Designing a minibinder for a Ruminococcus DUF3783 protein

How can a small helical protein cover greasy side chains while also accommodating the polar and charged groups beside them? That is the problem posed by this site on a DUF3783 domain-containing protein from Ruminococcus, where methionine, leucine and isoleucine share a surface with hydroxyls, amides and charges of both signs. None of these binders has been made or tested, and all structures and outcomes are computed.

Target sequence: MEKLLCIAVPDAKSVEAIAARLRIRTVFISPEQYQTPVGTLAGYTKITPQSDMPNTDTLPQEGILVLCEFKNNRMDRLLQALRQNGMQSVYKAILTPSNAGWSIMQLAHALMEERRQMESRHN

Starting binder, 63 residues: MLSFPEFLAEFFTPRQAEAIMAVFPDEYEEYRRAREAGDERAARRARRRLLSRARRMLRLLRQ

Modelled complex:
Amino acid sequence: MEKLLCIAVPDAKSVEAIAARLRIRTVFISPEQYQTPVGTLAGYTKITPQSDMPNTDTLPQEGILVLCEFKNNRMDRLLQALRQNGMQSVYKAILTPSNAGWSIMQLAHALMEERRQMESRHN
Amino acid sequence: MLSFPEFLAEFFTPRQAEAIMAVFPDEYEEYRRAREAGDERAARRARRRLLSRARRMLRLLRQ
């Protein structure tokens, strides 16, 4: 089942409208849940928390979307709709076994570090 | 859990390969079946298709 976890997104209404048009289930994650492993928030059981990954104190202003169980061109349609609505800069993660044990704050740290590294390499 | 195919390691990090396997399991199965059948042409086509789609996915995620 496709699921989109929405974390601190600045334009929740646009995300909901995009998801409704594409028939994607959304789950909005509240601050009380930020220490829970992302795989648990996605509905998986028996997720072991990762305790030794770095975290951040502050979530990115752009927000975070976690794509759960998206396949093939379904993900392409979502990503194109985000771009068409000016939301291309939102942080995006694919839920995987490796990141399922990360808290939201650990995931945010990893995503921001990755973007920082990519920005230092262009040109 | 999805397994990490060896040829993806030539082009992608382990985290990227994991994401690719999460999104394109059918494309991996097409490749795997062609390899088991000894159909090298089909295997090369499936591999090329998977790599093309995987690279596009990574570009879209980073915009």

The binder meets the target mainly through its second and third helices. Each variant makes a substitution in the reference, meaning the best binder so far, and is compared with it.

1. Up, down or flat: predicted binding after Gln63Ile? Result: Down. The binder's last residue, a loop glutamine, hydrogen-bonds to target Arg83. An isoleucine side chain cannot do that, which may explain the loss, but the variant cannot be placed reliably on the target, so its contacts are unknown.

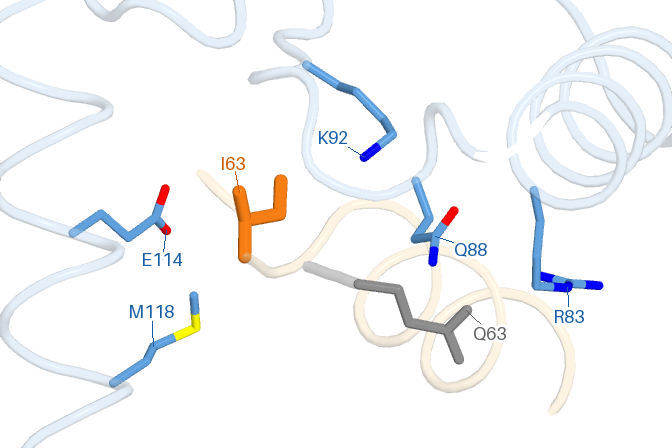
Gln63Ile is overlaid on the earlier pose, with the old side chain gray, the new one orange, and target Arg83, Gln88, Lys92, Glu114 and Met118 blue. Throughout, dashed lines are the polar contacts of just the one model drawn; only those that persist from model to model count as bonds in the text.

2. Is it correct to say that Pro25Gly outperforms the reference in predicted binding? Result: Correct, by a wide margin. Proline in the second helix rests against target Lys71, whereas glycine makes no lasting contact. Binder Asp26, however, gains a salt bridge to that lysine, and binder Val23 settles against target Asn72, although binder Gln63 loses its hydrogen bond. Removing the rigid ring probably lets neighboring residues adjust. This variant becomes the reference.

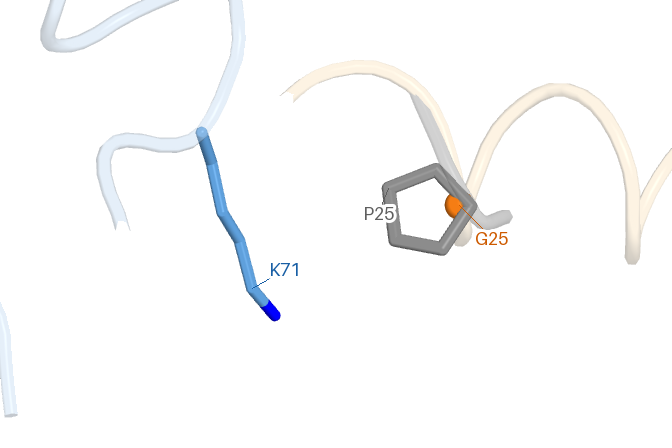
Pro25Gly is shown beside target Lys71.

3. Is Arg15Lys expected to enhance or reduce affinity? Result: Expected to enhance it. At this second-helix position, both the reference's arginine and the new lysine form a salt bridge with target Glu114. Elsewhere, binder Met57 gains contact with target Ile94, so the benefit may be indirect. Lys15 joins Gly25 in the reference.

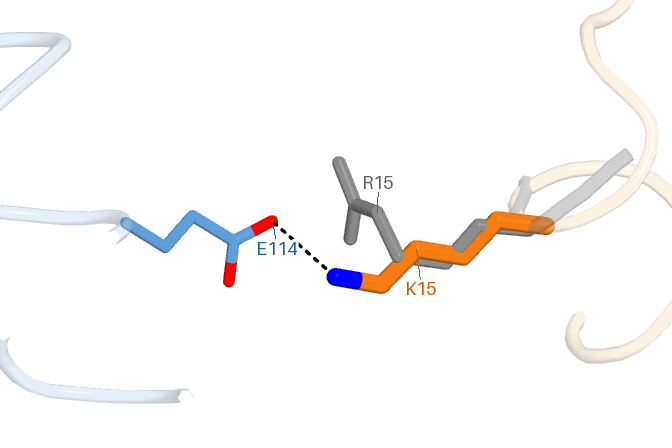
Arg15Lys is shown with target Glu114.

4. True or false: Glu18Phe would favor binding relative to the reference? Result: False; it is predicted to disfavor binding strongly. From the second helix, glutamate lies along the target's Thr96, Pro97 and Ser98 loop, hydrogen-bonding to the threonine and serine, including the serine backbone. Phenylalanine touches Thr96 and Ser98 without those bonds, and binder Val23 loses contact with target Lys71. A bulky nonpolar ring seems ill suited to this polar loop.

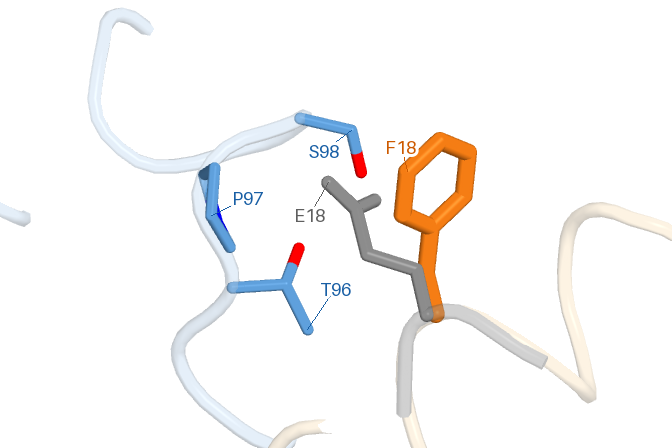
Glu18Phe is shown against target Thr96, Pro97 and Ser98.

5. What is the likely effect of Glu18Gln? Result: A predicted loss in binding. Glutamine still touches target Thr96 and hydrogen-bonds to Ser98, but gives up the bonds to Thr96 and the serine backbone, along with the Pro97 contact. Since the size hardly changes, the missing carboxylate is a plausible cause.

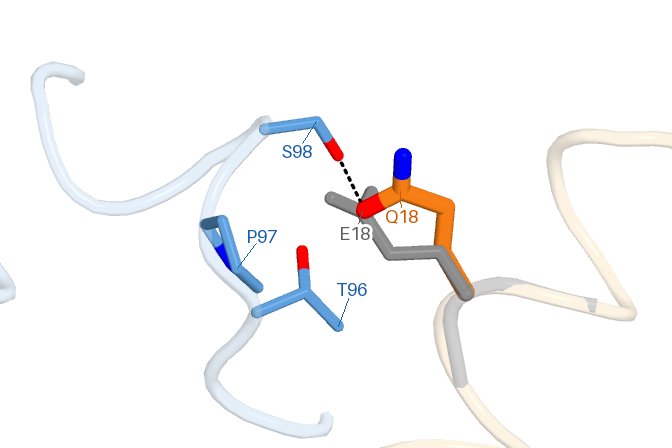
Glu18Gln appears with target Thr96, Pro97 and Ser98.

6. Does Glu18Leu gain or lose affinity compared with the reference? Result: It loses predicted affinity. Of glutamate's contacts, leucine retains only the packing against target Thr96. Its hydrocarbon side chain offers nothing to the loop's hydrogen-bond donors, which probably accounts for the drop.

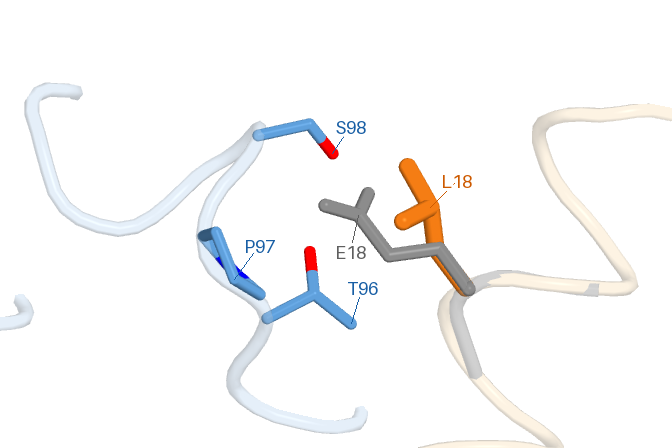
Glu18Leu is drawn beside target Thr96, Pro97 and Ser98.

7. Up, down or flat: modelled binding after Arg53Lys? Result: Flat. Arginine in the third helix only grazes target Asn72, while lysine sits against it more fully. The positive charge is preserved, the added contact brings no evident benefit, and the reference keeps Arg53.

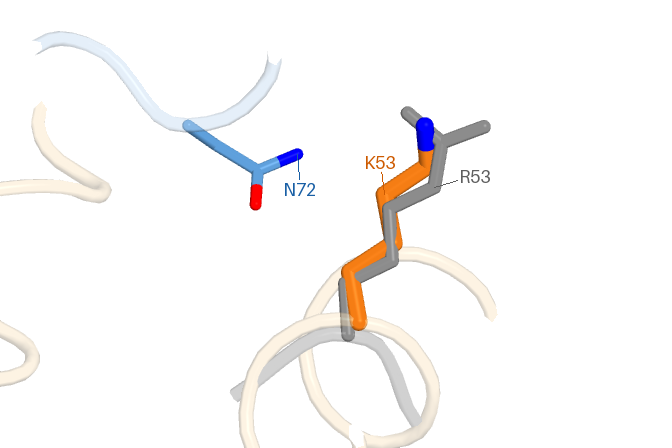
Arg53Lys is shown near target Asn72.

8. Is it correct to say that Phe24Tyr outperforms the reference in computed binding? Result: Incorrect; it underperforms badly. Either ring on the second helix contacts target Asn72. With tyrosine, the backbones of binder Ala22 and Val23 gain hydrogen bonds to target Lys71 and Asn72, respectively. Yet Val23 loses its packing against target Asn72 and Ile94, and binder Asp26 loses its salt bridge. The added hydroxyl appears to unsettle the surrounding fit.

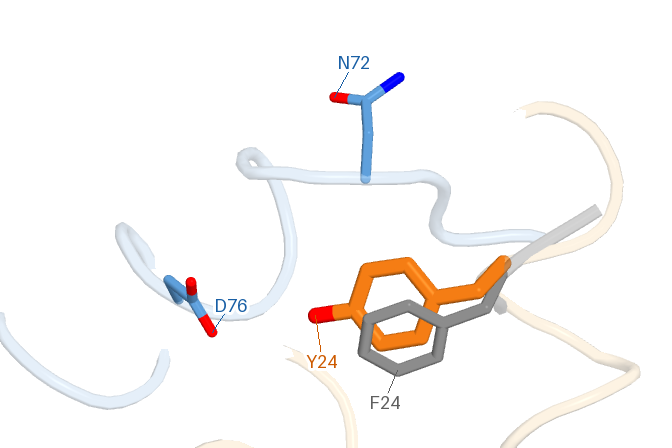
Phe24Tyr appears with target Asn72 and Asp76.

9. Is Glu18Ser expected to enhance or reduce affinity? Result: Expected to reduce it. Serine touches target Thr96 but reproduces none of glutamate's hydrogen bonds to the loop. Polarity alone seems insufficient in a side chain this short and uncharged.

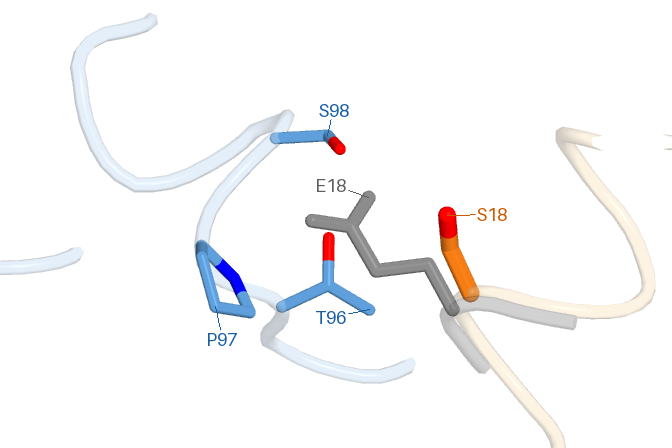
Glu18Ser is shown beside target Thr96, Pro97 and Ser98.

10. True or false: Arg62Ile would favor binding? Result: False; predicted binding is essentially unaffected. Near the end of the third helix, either side chain leans on target Met118, suggesting that this contact needs no charge. Binder Met57 loses touch with target Ile94 at no apparent net cost. Arg62 stays.

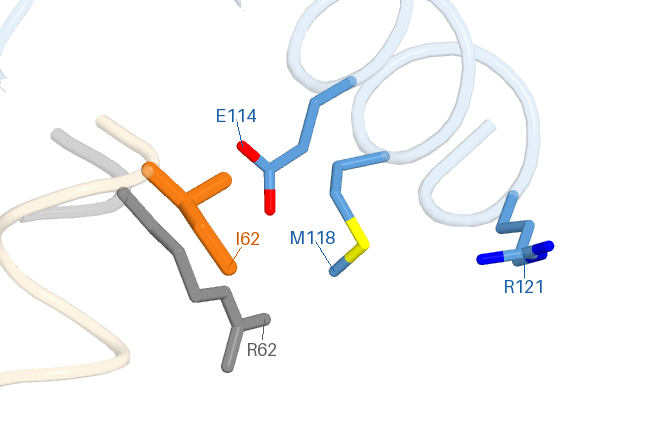
Arg62Ile is drawn with target Glu114, Met118 and Arg121.

11. What is the likely effect of Met57Leu? Result: A large predicted loss in binding. Methionine extends from the third helix to target Met75 and Ile94, whereas leucine reaches only Met75. The shorter, branched chain may fit this hydrophobic patch poorly. The missing Ile94 contact is unlikely to be the whole explanation, since Arg62Ile also loses it.

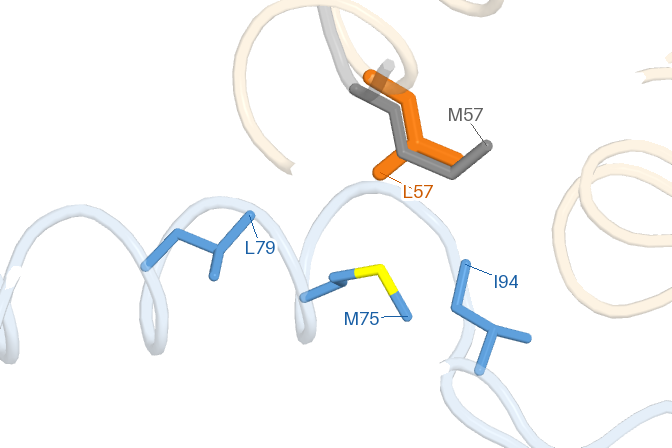
Met57Leu is shown among target Met75, Leu79 and Ile94.

12. Does Ala19Asn gain or lose affinity compared with the reference? Result: It gains predicted affinity. Alanine in the second helix only brushes target Ile94 and Thr96, while asparagine nestles against Ile94. No new hydrogen bond appears, so better filling of space is the likelier reason. Asn19 is carried forward with Lys15 and Gly25.

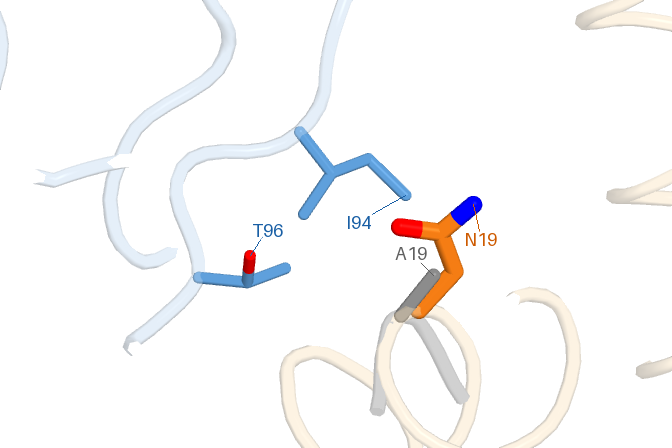
Ala19Asn appears beside target Ile94 and Thr96.

13. Up, down or flat: predicted binding after Phe24Val? Result: Sharply down. The ring's packing against target Asn72 gives way to a backbone hydrogen bond. Binder Arg53 gains a bond to that asparagine's backbone, and binder Met57 meets target Asp76. However, binder Asn19 parts from target Ile94, and binder Val23 from target Lys71 and Asn72. Valine may be too small to support the neighboring packing.

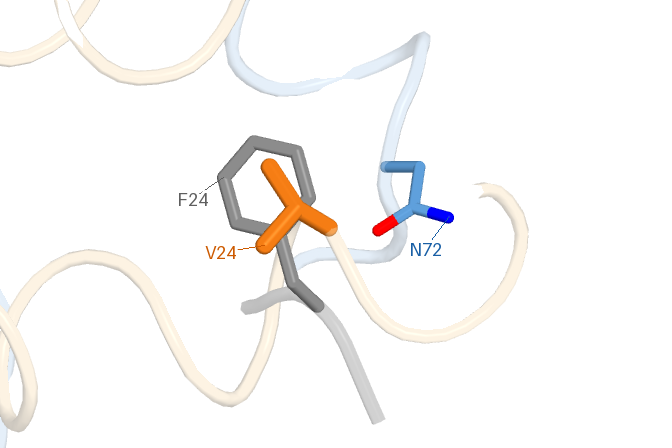
Phe24Val is shown with target Asn72.

14. Is it correct to say that Met57Phe outperforms the reference in modelled binding? Result: Incorrect; it underperforms. Like methionine, phenylalanine reaches target Met75 and Ile94, and binder Glu27 and the Val23 backbone gain hydrogen bonds to target Asn72. But binder Val23 loses target Ile94, and binder Leu61 loses target Leu79. The rigid ring seems to span the patch at its neighbors' expense.

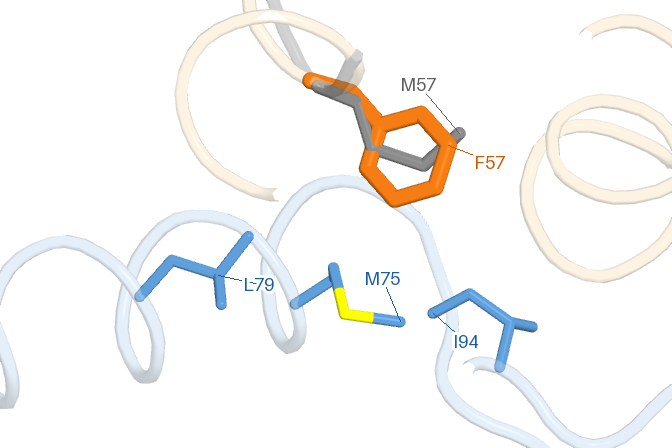
Met57Phe is drawn among target Met75, Leu79 and Ile94.

15. Is Glu18Asp expected to enhance or reduce affinity? Result: Expected to do neither. Aspartate keeps only the packing against target Thr96 and a hydrogen bond to Ser98. Glutamine makes similar contacts yet falls short, which suggests that the negative charge matters more than the full set of bonds. Glu18 remains in the reference.

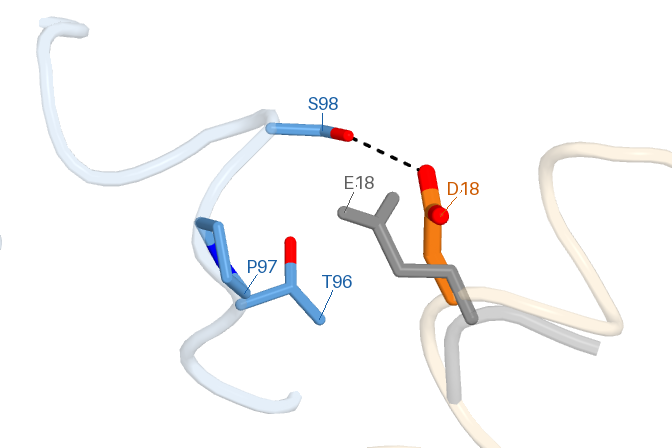
Glu18Asp appears against target Thr96, Pro97 and Ser98.

16. True or false: Phe24Ser would favor binding? Result: False; computed binding is much weaker. Backbone hydrogen bonds with target Phe70 and Asn72 replace the ring's packing. Meanwhile, binder Asp26 loses its salt bridge to target Lys71, and binder Leu61 leaves target Leu79. Again, new backbone bonds apparently cannot make up for the fit that phenylalanine supports.

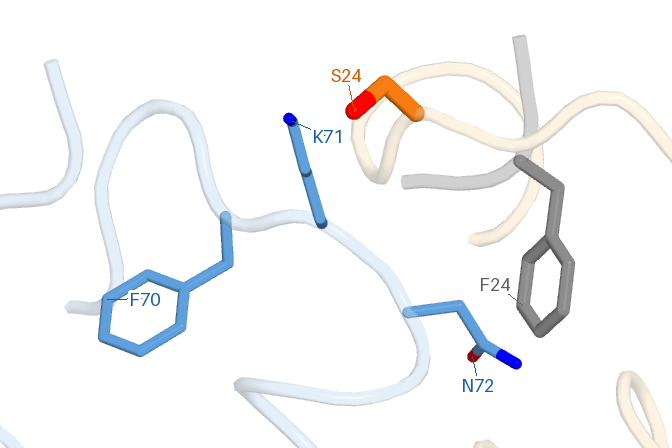
Phe24Ser is shown with target Phe70, Lys71 and Asn72.

17. What is the likely effect of Leu61Thr? Result: A steep predicted loss in binding. Leucine in the third helix lies against target Leu79 and Ile94. Smaller, more polar threonine would plausibly cover them less well, but this variant's placement is too uncertain to assign contacts.

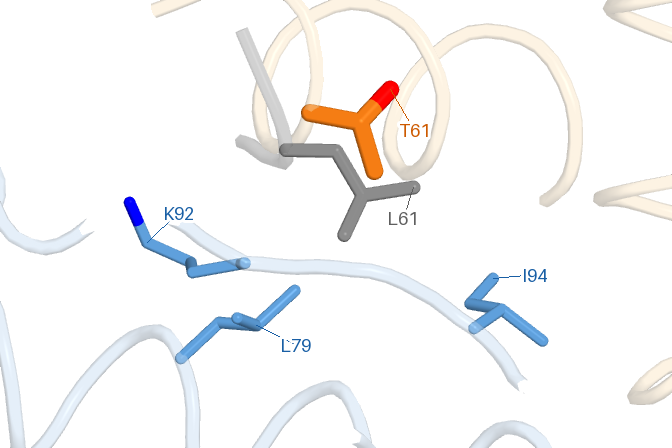
Leu61Thr is overlaid on the earlier pose beside target Leu79, Lys92 and Ile94.

18. Does Glu27Asp gain or lose affinity compared with the reference? Result: Neither; predicted affinity is conserved. Glutamate in the second helix scarcely meets target Asn72, whereas aspartate rests against it and forms a hydrogen bond. Binder Arg53 also bonds to that asparagine, while binder Glu18 loses contact with target Pro97. These changes may offset each other, and Glu27 is retained.

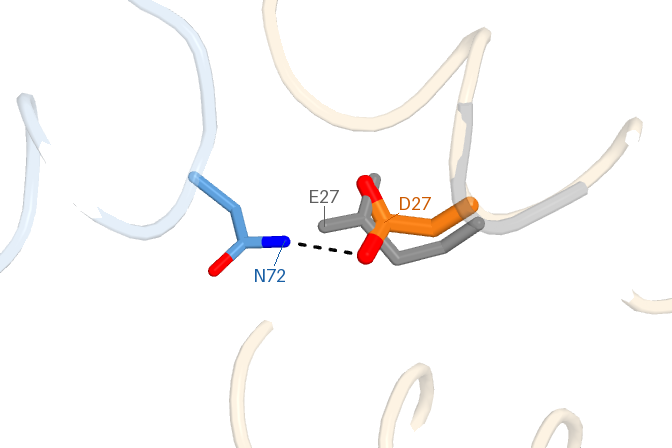
Glu27Asp is drawn next to target Asn72.

The best design overall is Arg15Lys+Ala19Asn+Pro25Gly, which is predicted to bind far better than the starting binder and has a confidently modelled interface.

Final sequence: MLSFPEFLAEFFTPKQAENIMAVFGDEYEEYRRAREAGDERAARRARRRLLSRARRMLRLLRQ

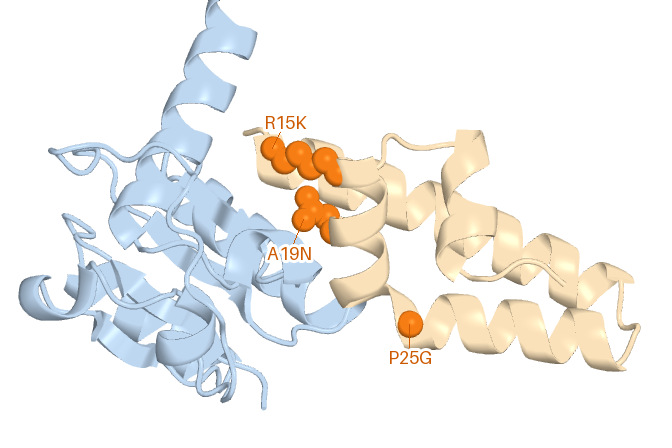
The final complex shows the target in pale blue and the binder in pale orange, with Arg15Lys+Ala19Asn+Pro25Gly marked by orange spheres.

The predictions favor a binder that covers target Met75, Leu79 and Ile94 with closely fitting side chains. Binder Val23, Met57, Leu60 and Leu61 supply the hydrophobic cover, with flexible methionine preferred at 57, and asparagine adds reach over alanine at 19. Beside target Lys71 and Asn72, they favor phenylalanine at binder position 24 and glycine over proline at 25, which appears to let binder Asp26 pair with the lysine.

Around that patch, the favored binder has a carboxylate at 18 for the target's Thr96 to Ser98 loop and lysine at 15 for target Glu114. Binder Arg56 keeps a salt bridge to target Asp76, though no variant tests its worth, and binder positions 27, 53 and 62 tolerate the substitutions tried. The predictions argue against a neutral residue at 18, a smaller or hydroxyl-bearing one at 24, leucine or phenylalanine at 57, threonine at 61 and isoleucine at 63. They also argue against gaining hydrogen bonds at the cost of existing packing.